User: What is the target?

Advisor: It is an antibiotic biosynthesis monooxygenase from Vibrio, possibly just one domain. The site spans a helical surface and neighboring strands.

User: Here is the target: MTTLYVTAGLVLSSERPRQEVLAAMRQLTQATLTEPGCVSFEFLAHHADPSRFTLWERWDSEAALDAHYHKAHTRAYLSQGWTRIESLHKHYSLTSPEA
And the starting antibody Fv: VH: QVQLKESGPGLVQPSQTLSLTCTVSGFSLTSFGVNWVRQATGRGLEWMGGVQLDGDESYNSALKSRLTITRDTSKSQVFLKMHSLQSEDTATYYCARAQSWLSPRFQRFDAWGQGTTVTVSS VL: DIQMTQSPASLSASLGETVTIECRASEDDGGFTAWYQQKPGKSPQLLIYNDKNLHTGVPSRFSGSGSGTQYSLKINSLQSEDVASYFCQHASYKTTTFGGGTKLELK

Predicted complex (target, then binder):
């Protein structure tokens, strides 16, 4: 019952226009929010570096997150090489009630 | 500027334990995974295992029972330890930097060390 | 475990020819294919990632194609510096597998 929090650091890795990458991020977000066990999923642009983003995620379980990486919409995003991952941290909320 | 360098013994006896070190520079182990790949003379590449940027480890199922891969992020080092060596473990051992998109999974190797040759001789 | 069957094992071709190297994955697990070049005495180098994307600095005469379980590497207008061994790689979620390799030589 403990929500899994994930923070990913991403950097642009495509030579295609930034607007196309942003559109792909929006499409991935829309599809991902429909997945079983996805609590939240949001790309955030960095103020100081327009090539960098933070992806904030909340999932009901690690199994839900693993399933996300096998969804057709996720594989479509991955295949284009839009963003490279630079960091990933998994967290549990310190204020969440234990299941 | 990205560099990986393997180091360790060149000659090991059967049944002993192999210990190799991959020293990296030009990137952080918290930003890229590192994997080990070996190549016996005249043979293909065999993925052994690795450690991903988030610290998760993965192993070739054929080697998993005798192989451990660890890292020290503060020293920029990744380690390979493999026990119960046999003659078929004679190979050049590479470490390689993993490239990943969105996820630390589905790894491809965009930078390689020069390799270190290990001979297992009875 | 995914197995990658690469063919041919060796190949001889003339300068200027187009050559094709093939790989078959034992199943489609939603992973991606990459291709590597290894020149004699050197480490492998990434050529193609995510099935068809050229890695930085790779000449455009190299191309990757395929989907599902069938993948190909094509070299158009073969140059002398293309003499090397070539390997496909299947990148699964947490694990990976290399094909057996193709040794390319000049006639």
């Amino acid at each position: 019952m403990t929500t899994l929090y994930v923070t990913a650091g991403l950097v642009l890795s495509s030579e295609r226009p930034r607007q196309e990458v942003l559109a792909a991020m929006r499409q991935l977000t829309q599809a991902t929010l429909t997945e079983p066990g996805c609590v939240s999923f949001e790309f955030l642009a960095h103020h100081a570096d327009p090539s960098r983003f933070t992806l904030w995620e909340r999932w009901d379980s690690e199994a839900a997150l693993d399933a996300h990486y096998h969804k057709a919409h996720t594989r479509a995003y991955l295949s284009q090489g839009w963003t490279r991952i630079e960091s990933l941290h998994k967290h549990y909320s310190l204020t969440s009630p234990e299941a | 500027q990205v560099q990986l360098k393997e180091s360790g013994p060149g000659l090991v006896q059967p049944s002993q334990t192999l210990s190799l070190t991959c020293t990296v520079s030009g990137f952080s182990l918290t930003s890229f995974g590192v994997n080990w790949v070996r190549q016996a003379t005249g043979r293909g590449l065999e993925w052994m295992g690795g450690v991903q940027l988030d610290g998760d480890e993965s192993y070739n199922s054929a080697l998993k029972s005798r192989l451990t891969i660890t890292r020290d992020t503060s020293k920029s080092q990744v380690f390979l330890k493999m026990h119960s060596l046999q003659s078929e473990d004679t190979a050049t051992y590479y470490c390689a930097r993993a490239q990943s998109w969105l996820s630390p999974r589905f790894q491809r190797f965009d930078a390689w060390g020069q390799g270190t040759t290990v001979t297992v001789s009875s | 475990d995914i197995q990658m069957t690469q063919s041919p094992a060796s190949l001889s071709a003339s300068l200027g020819e187009t050559v094709t190297i093939e790989c078959r994955a034992s199943e489609d697990d939603g992973g991606f294919t990459a291709w590597y070049q290894q020149k004699p005495g050197k480490s492998p180098q990434l050529l193609i990632y995510n099935d068809k994307n050229l890695h930085t600095g790779v000449p455009s005469r190299f191309s990757g194609s395929g989907s599902g379980t069938q993948y190909s590497l094509k070299i158009n207008s073969l140059q002398s510096e293309d003499v090397a061994s070539y390997f496909c790689q299947h990148a699964s979620y947490k694990t990976t597998t290399f094909g057996g390799g193709t040794k390319l030589e000049l006639k």
How do they meet?

Advisor: Numbering each chain sequentially, the heavy-chain CDR-H3 loop lies between the target's Ile85 strand and helical Tyr69 and Leu78. The light chain faces the helices. All structures and binding outcomes here are computational estimates, and none has been measured.

User: What about heavy-chain Trp101 to His with Ser103 to Asn? The tryptophan rests on target Gly81, Thr83 and Arg84, the serine on Tyr69.

Advisor: This candidate comes out behind in the prediction. His101 adds hydrogen bonds to the target's backbone but loses Arg84, while Asn103 keeps Tyr69. Either edit could be responsible.

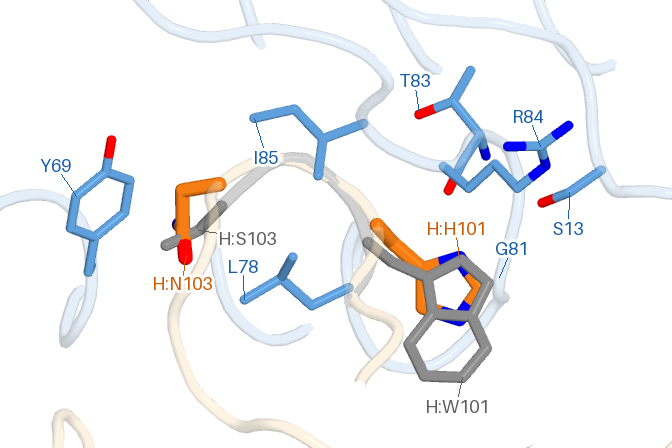
Heavy-chain Trp101 to His and Ser103 to Asn near target Thr83 and Tyr69, with old side chains gray, new ones orange and target residues blue. The close-ups each come from a single predicted structure, whose polar contacts are dashed; the description keeps to bonds found in a majority of the models.

User: And heavy-chain Ser100 to Arg with Phe106 to Pro? Ser100 pairs backbones with target Ile85, and Phe106 touches Leu78.

Advisor: The pair is predicted to be severely damaging. No reliable binding arrangement emerges. Arginine might crowd the strand, or proline distort CDR-H3.

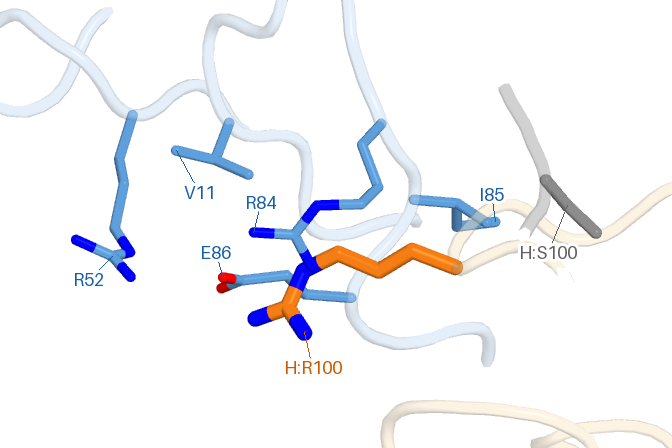
Heavy-chain Ser100 to Arg, overlaid on the earlier pose near target Arg84 and Ile85.

User: Heavy-chain Asp54, in CDR-H2, touches target Leu88. Suppose we combine Asp54 to Ile with heavy-chain Ser100 to Val, at the Ile85 pairing?

Advisor: That falls far behind in the prediction, and the antibody's placement becomes uncertain. Position 100 may need a small residue, though neither edit there is isolated.

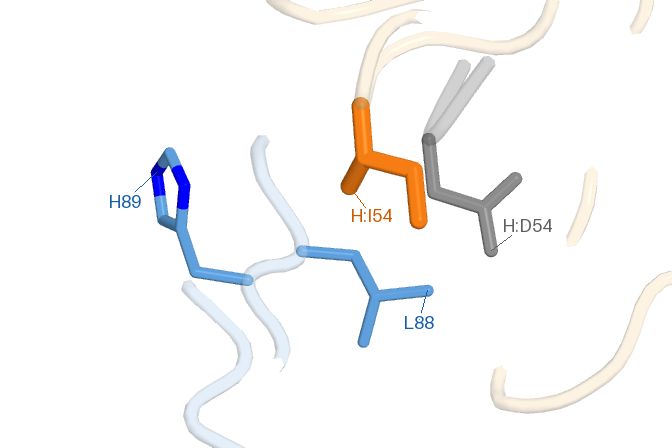
Heavy-chain Asp54 to Ile beside target Leu88 and His89.

User: How about heavy-chain Leu53 to Val with Ser103 to Arg? Leu53 covers target Ile85, Ser87 and Leu88; Ser103 meets Tyr69.

Advisor: They are predicted to be very damaging. Arg103 gains a salt bridge to target Glu57 and a hydrogen bond to His68, but Val53 only grazes the strand. Lost packing or a crowded loop may outweigh those gains.

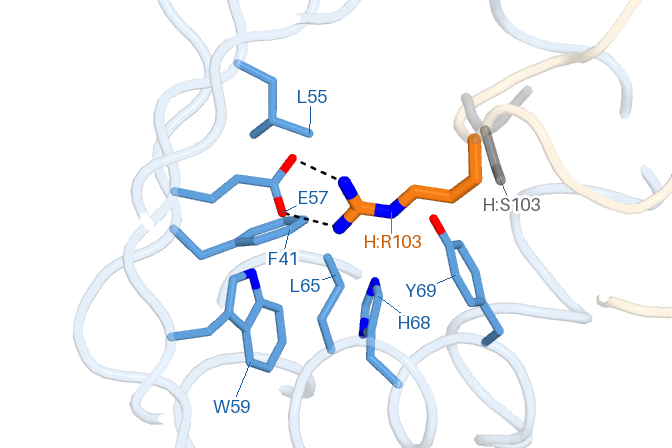
Heavy-chain Ser103 to Arg among target Glu57, His68 and Tyr69.

User: Light-chain Asp29 brushes target His70, and light-chain Asn53 hydrogen-bonds to Ser79's backbone. What of Asp29 to Ser with Asn53 to Tyr?

Advisor: The candidate comes out far behind in the prediction. With no dependable pose, the cause is unclear.

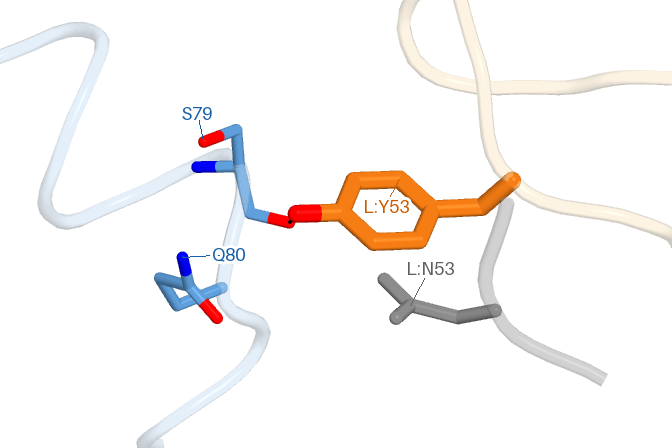
Light-chain Asn53 to Tyr near target Ser79 and Gln80.

User: And heavy-chain Thr30 to Ser with light-chain Tyr93 to Leu? Thr30 skims target Glu86 and Ser87; Tyr93 hydrogen-bonds to Asp66 and lies against Tyr69 and His70.

Advisor: Together they are predicted to be highly damaging. Ser30 just grazes Glu86. Leu93 still sits against Asp66 and Tyr69 but loses His70 and the hydrogen bond, perhaps leaving an acid poorly partnered.

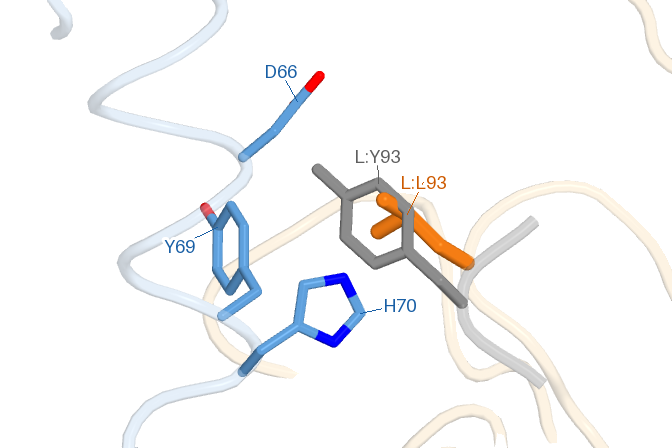
Light-chain Tyr93 to Leu beside target Asp66, Tyr69 and His70.

User: What about light-chain Asn53 to Arg with Lys94 to Tyr? Asn53 bonds to target Ser79's backbone, while Lys94 has no consistent contact.

Advisor: This is predicted to be advantageous, and it becomes the incumbent. Arg53 reaches target Gln80, packing against it and hydrogen-bonding to its backbone and side chain. Tyr94 hydrogen-bonds to Asp66. Either new attachment could help.

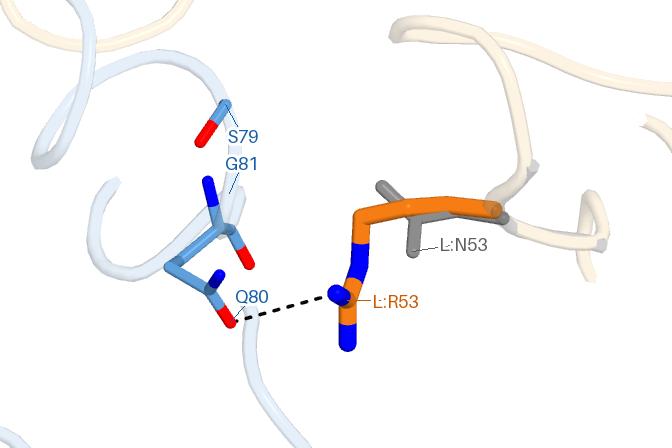
Light-chain Asn53 to Arg near target Ser79, Gln80 and Gly81.

User: Now heavy-chain Ser58 to Tyr with Trp101 to His? Ser58 has no steady partner; Trp101 touches target Gly81, Thr83 and Arg84 and hydrogen-bonds to Ser13.

Advisor: That lands far behind the incumbent in the prediction. Tyr58 finds no partner either. His101 trades Ser13 and Arg84 for backbone bonds, and light-chain Arg53 nears target Arg16, possibly causing repulsion.

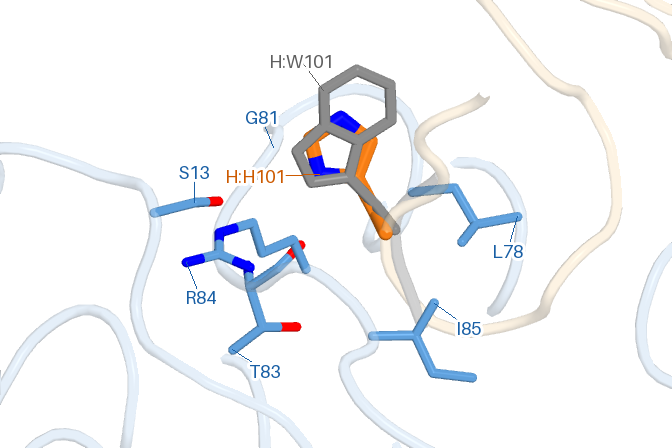
Heavy-chain Trp101 to His near target Ser13, Thr83 and Arg84.

User: And heavy-chain Ser103 to Asn, against target Tyr69, with light-chain Ala91 to Ser, which starts without a stable contact?

Advisor: The combination is predicted to be strongly damaging. Asn103 hydrogen-bonds to Tyr69 and Ser91 gains nothing. Heavy-chain Ser31 and Phe32 stop packing on target Glu86 and Arg84, suggesting a shifted fit.

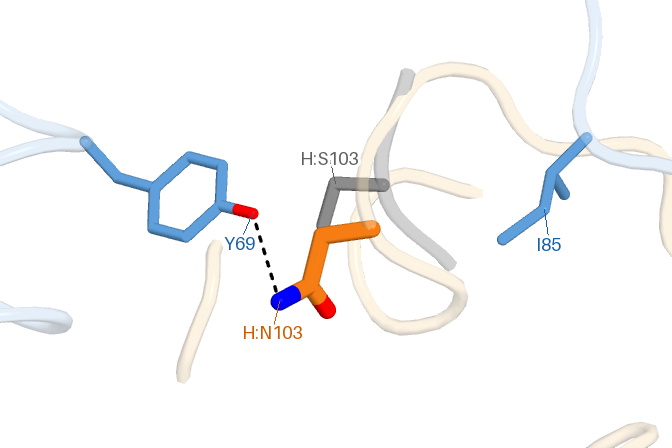
Heavy-chain Ser103 to Asn with target Tyr69 and Ile85.

User: What if heavy-chain Trp101 to His, by target Ser13 and Arg84, accompanies light-chain His55 to Tyr? His55 makes no lasting contact.

Advisor: It comes out behind in the prediction. Tyr55 stays unengaged, and His101 bonds to target Thr83's backbone but gives up Ser13 and Arg84. Light-chain Asn50 also loses its packing on Ser79. These losses may add up.

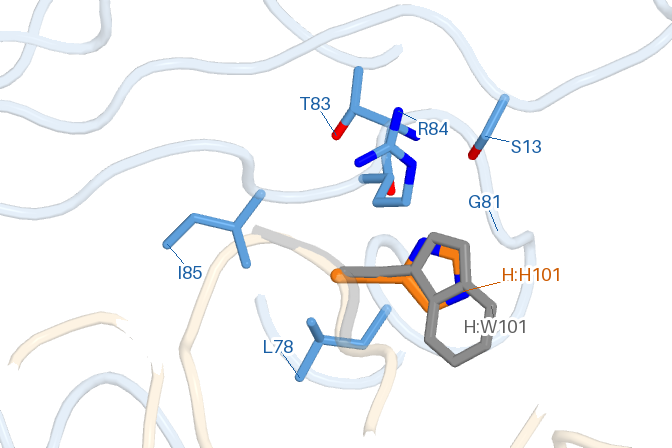
Heavy-chain Trp101 to His beside target Gly81, Thr83 and Arg84.

User: Consider heavy-chain Ser31 to Arg with light-chain Arg53 to Ser. Ser31 bonds to target Glu86's backbone, and Arg53 holds Gln80.

Advisor: The pair is predicted to be damaging. Arg31 forms a salt bridge with Glu86 but loses the backbone bond and approaches target Arg52, a like charge. Ser53 appears too short to reach Gln80.

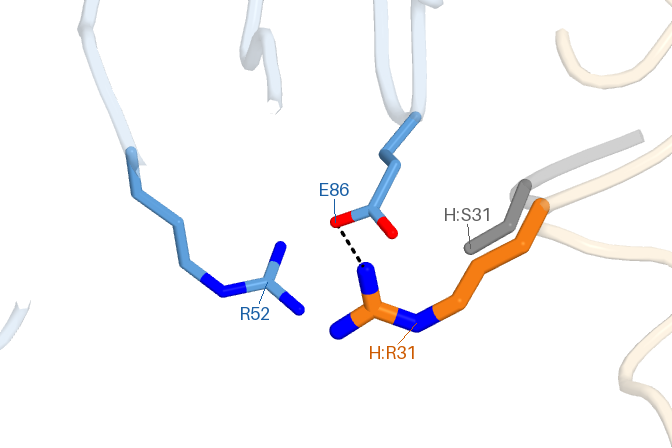
Heavy-chain Ser31 to Arg near target Arg52 and Glu86.

User: And heavy-chain Gln99 to Tyr with light-chain Phe32 to Asp? Gln99 leans on target Arg84, and Phe32 on Arg75, Leu78 and Ser79.

Advisor: This comes out far behind in the prediction, without a trustworthy pose. Replacing an aromatic ring with a charge beside Leu78 is plausibly costly, though Tyr99 may contribute.

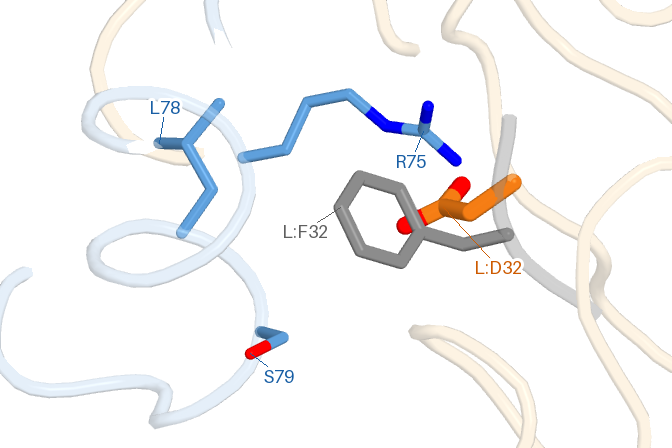
Light-chain Phe32 to Asp facing target Arg75, Leu78 and Ser79.

User: What does heavy-chain Ser103 to Asn do alone, at its contact with target Tyr69?

Advisor: It is predicted to be severely damaging. Despite a new hydrogen bond to Tyr69, heavy-chain Leu53 loses its packing on target Leu88. A larger residue probably displaces the loop, which also fits the arginine candidate.

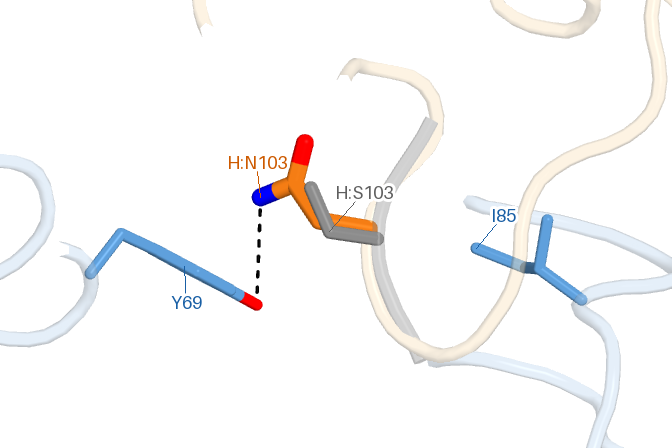
Heavy-chain Ser103 to Asn near target Tyr69 and Ile85.

User: And heavy-chain Leu102 to Val? The leucine nestles against target Phe43, Tyr77 and Leu78, and pairs backbones with Thr83.

Advisor: That single edit finishes far behind in the prediction. No convincing complex forms. Valine, shorter and branched nearer the backbone, probably cannot fill this hydrophobic pocket.

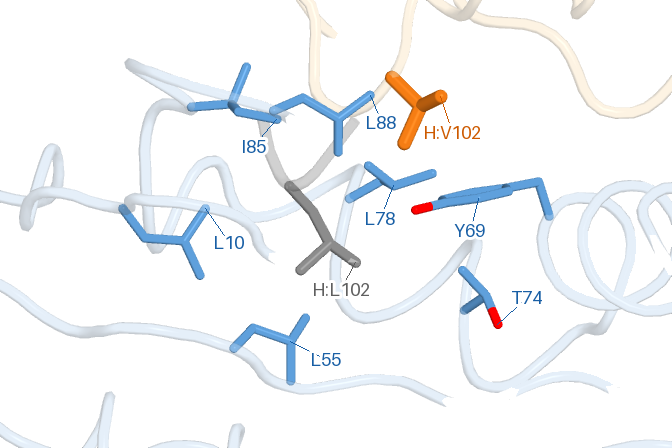
Heavy-chain Leu102 to Val, overlaid on the earlier pose among target Leu10, Leu55 and Leu78.

User: What about light-chain Gly31 to Ser with Asn50 to Gly? Gly31's backbone bonds to target Arg75; Asn50 bonds to Leu78's backbone and touches Ser79.

Advisor: They are predicted to be very damaging, and the pose is unresolved. Glycine cannot supply Asn50's side-chain bond, and serine may strain CDR-L1.

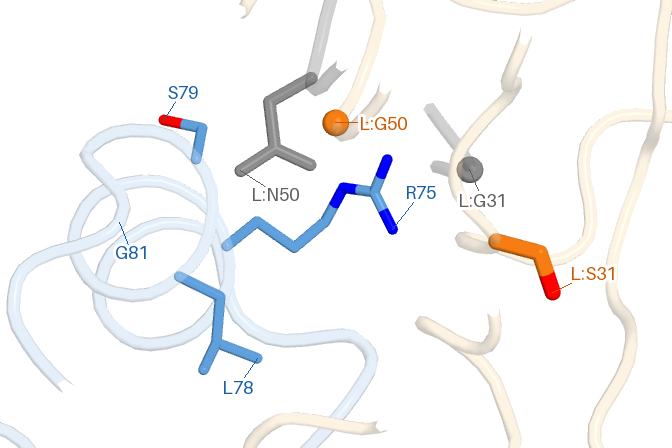
Light-chain Gly31 to Ser and Asn50 to Gly near target Arg75, Leu78 and Ser79.

User: And light-chain Tyr93 to Ser, where the tyrosine engages target Asp66, Tyr69 and His70?

Advisor: It comes out ahead in the prediction and becomes the incumbent. Ser93 has no steady contact, and light-chain Tyr94 releases Asp66. However, heavy-chain Arg105 leaves the like-charged target Lys90, forms a salt bridge with Asp66 and packs on Tyr69. Serine seemingly frees space that tyrosine and leucine both occupy.

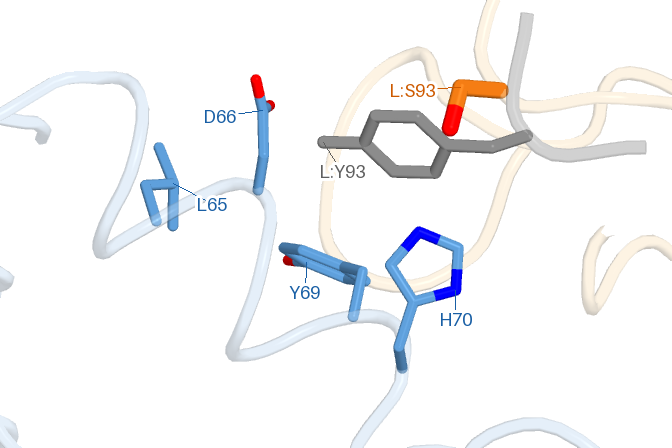
Light-chain Tyr93 to Ser beside target Asp66, Tyr69 and His70.

User: How about heavy-chain Trp101 to His with light-chain Gly30 to Asp? Trp101 now touches target Leu78 and Gly81 and pairs backbones with Ile85; Gly30's backbone bonds to Arg75.

Advisor: The pair is predicted to be advantageous and takes over as incumbent. His101 keeps those contacts and bonds to target Thr83's backbone. Asp30 adds a salt bridge with Arg75 and a hydrogen bond to His70. Since His101 also appears in losing candidates, Asp30 may drive the gain, but neither is isolated.

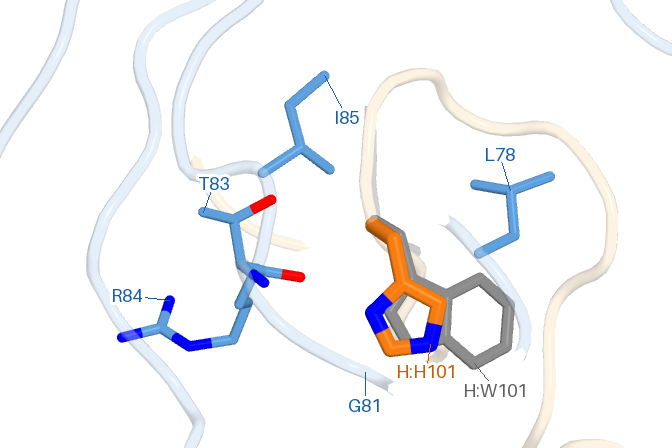
Heavy-chain Trp101 to His near target Leu78, Thr83 and Ile85.

User: Which design is best overall?

Advisor: This incumbent, far ahead of the start in the prediction and with a confidently modelled interface: VH: QVQLKESGPGLVQPSQTLSLTCTVSGFSLTSFGVNWVRQATGRGLEWMGGVQLDGDESYNSALKSRLTITRDTSKSQVFLKMHSLQSEDTATYYCARAQSHLSPRFQRFDAWGQGTTVTVSS VL: DIQMTQSPASLSASLGETVTIECRASEDDDGFTAWYQQKPGKSPQLLIYNDKRLHTGVPSRFSGSGSGTQYSLKINSLQSEDVASYFCQHASSYTTTFGGGTKLELK

It carries heavy-chain Trp101 to His and light-chain Gly30 to Asp, Asn53 to Arg, Tyr93 to Ser and Lys94 to Tyr.

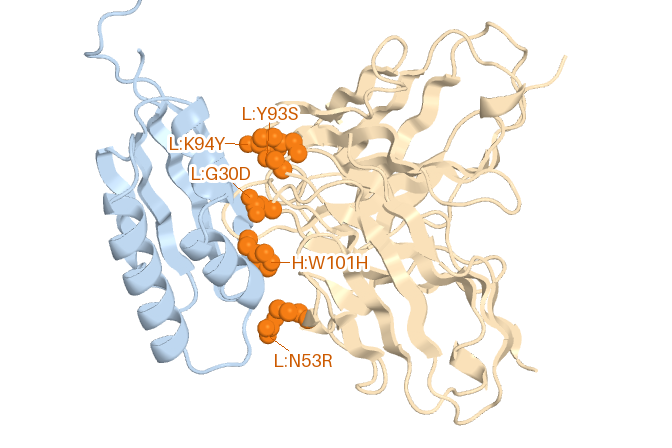
The final complex, with the target pale blue, the antibody pale orange and changed side chains as orange spheres.

User: So what does this target want?

Advisor: The predictions most clearly favor leucine at heavy-chain 102, filling the hydrophobic pocket, and a small serine at heavy-chain 103. Serine at light-chain 93 apparently lets heavy-chain Arg105 reach target Asp66.

Paired edits give more tentative support to heavy-chain Ser100 and Leu53 along the target's Ile85 strand, and to aromatic light-chain Phe32 and hydrogen-bonding Asn50 at target Leu78. They also favor an acid at light-chain 30 facing target Arg75, and a long hydrogen-bond donor at light-chain 53 facing target Gln80.

The predictions argue against shortening heavy-chain 102, enlarging heavy-chain 103, or adding polar contacts at the expense of the surrounding packing.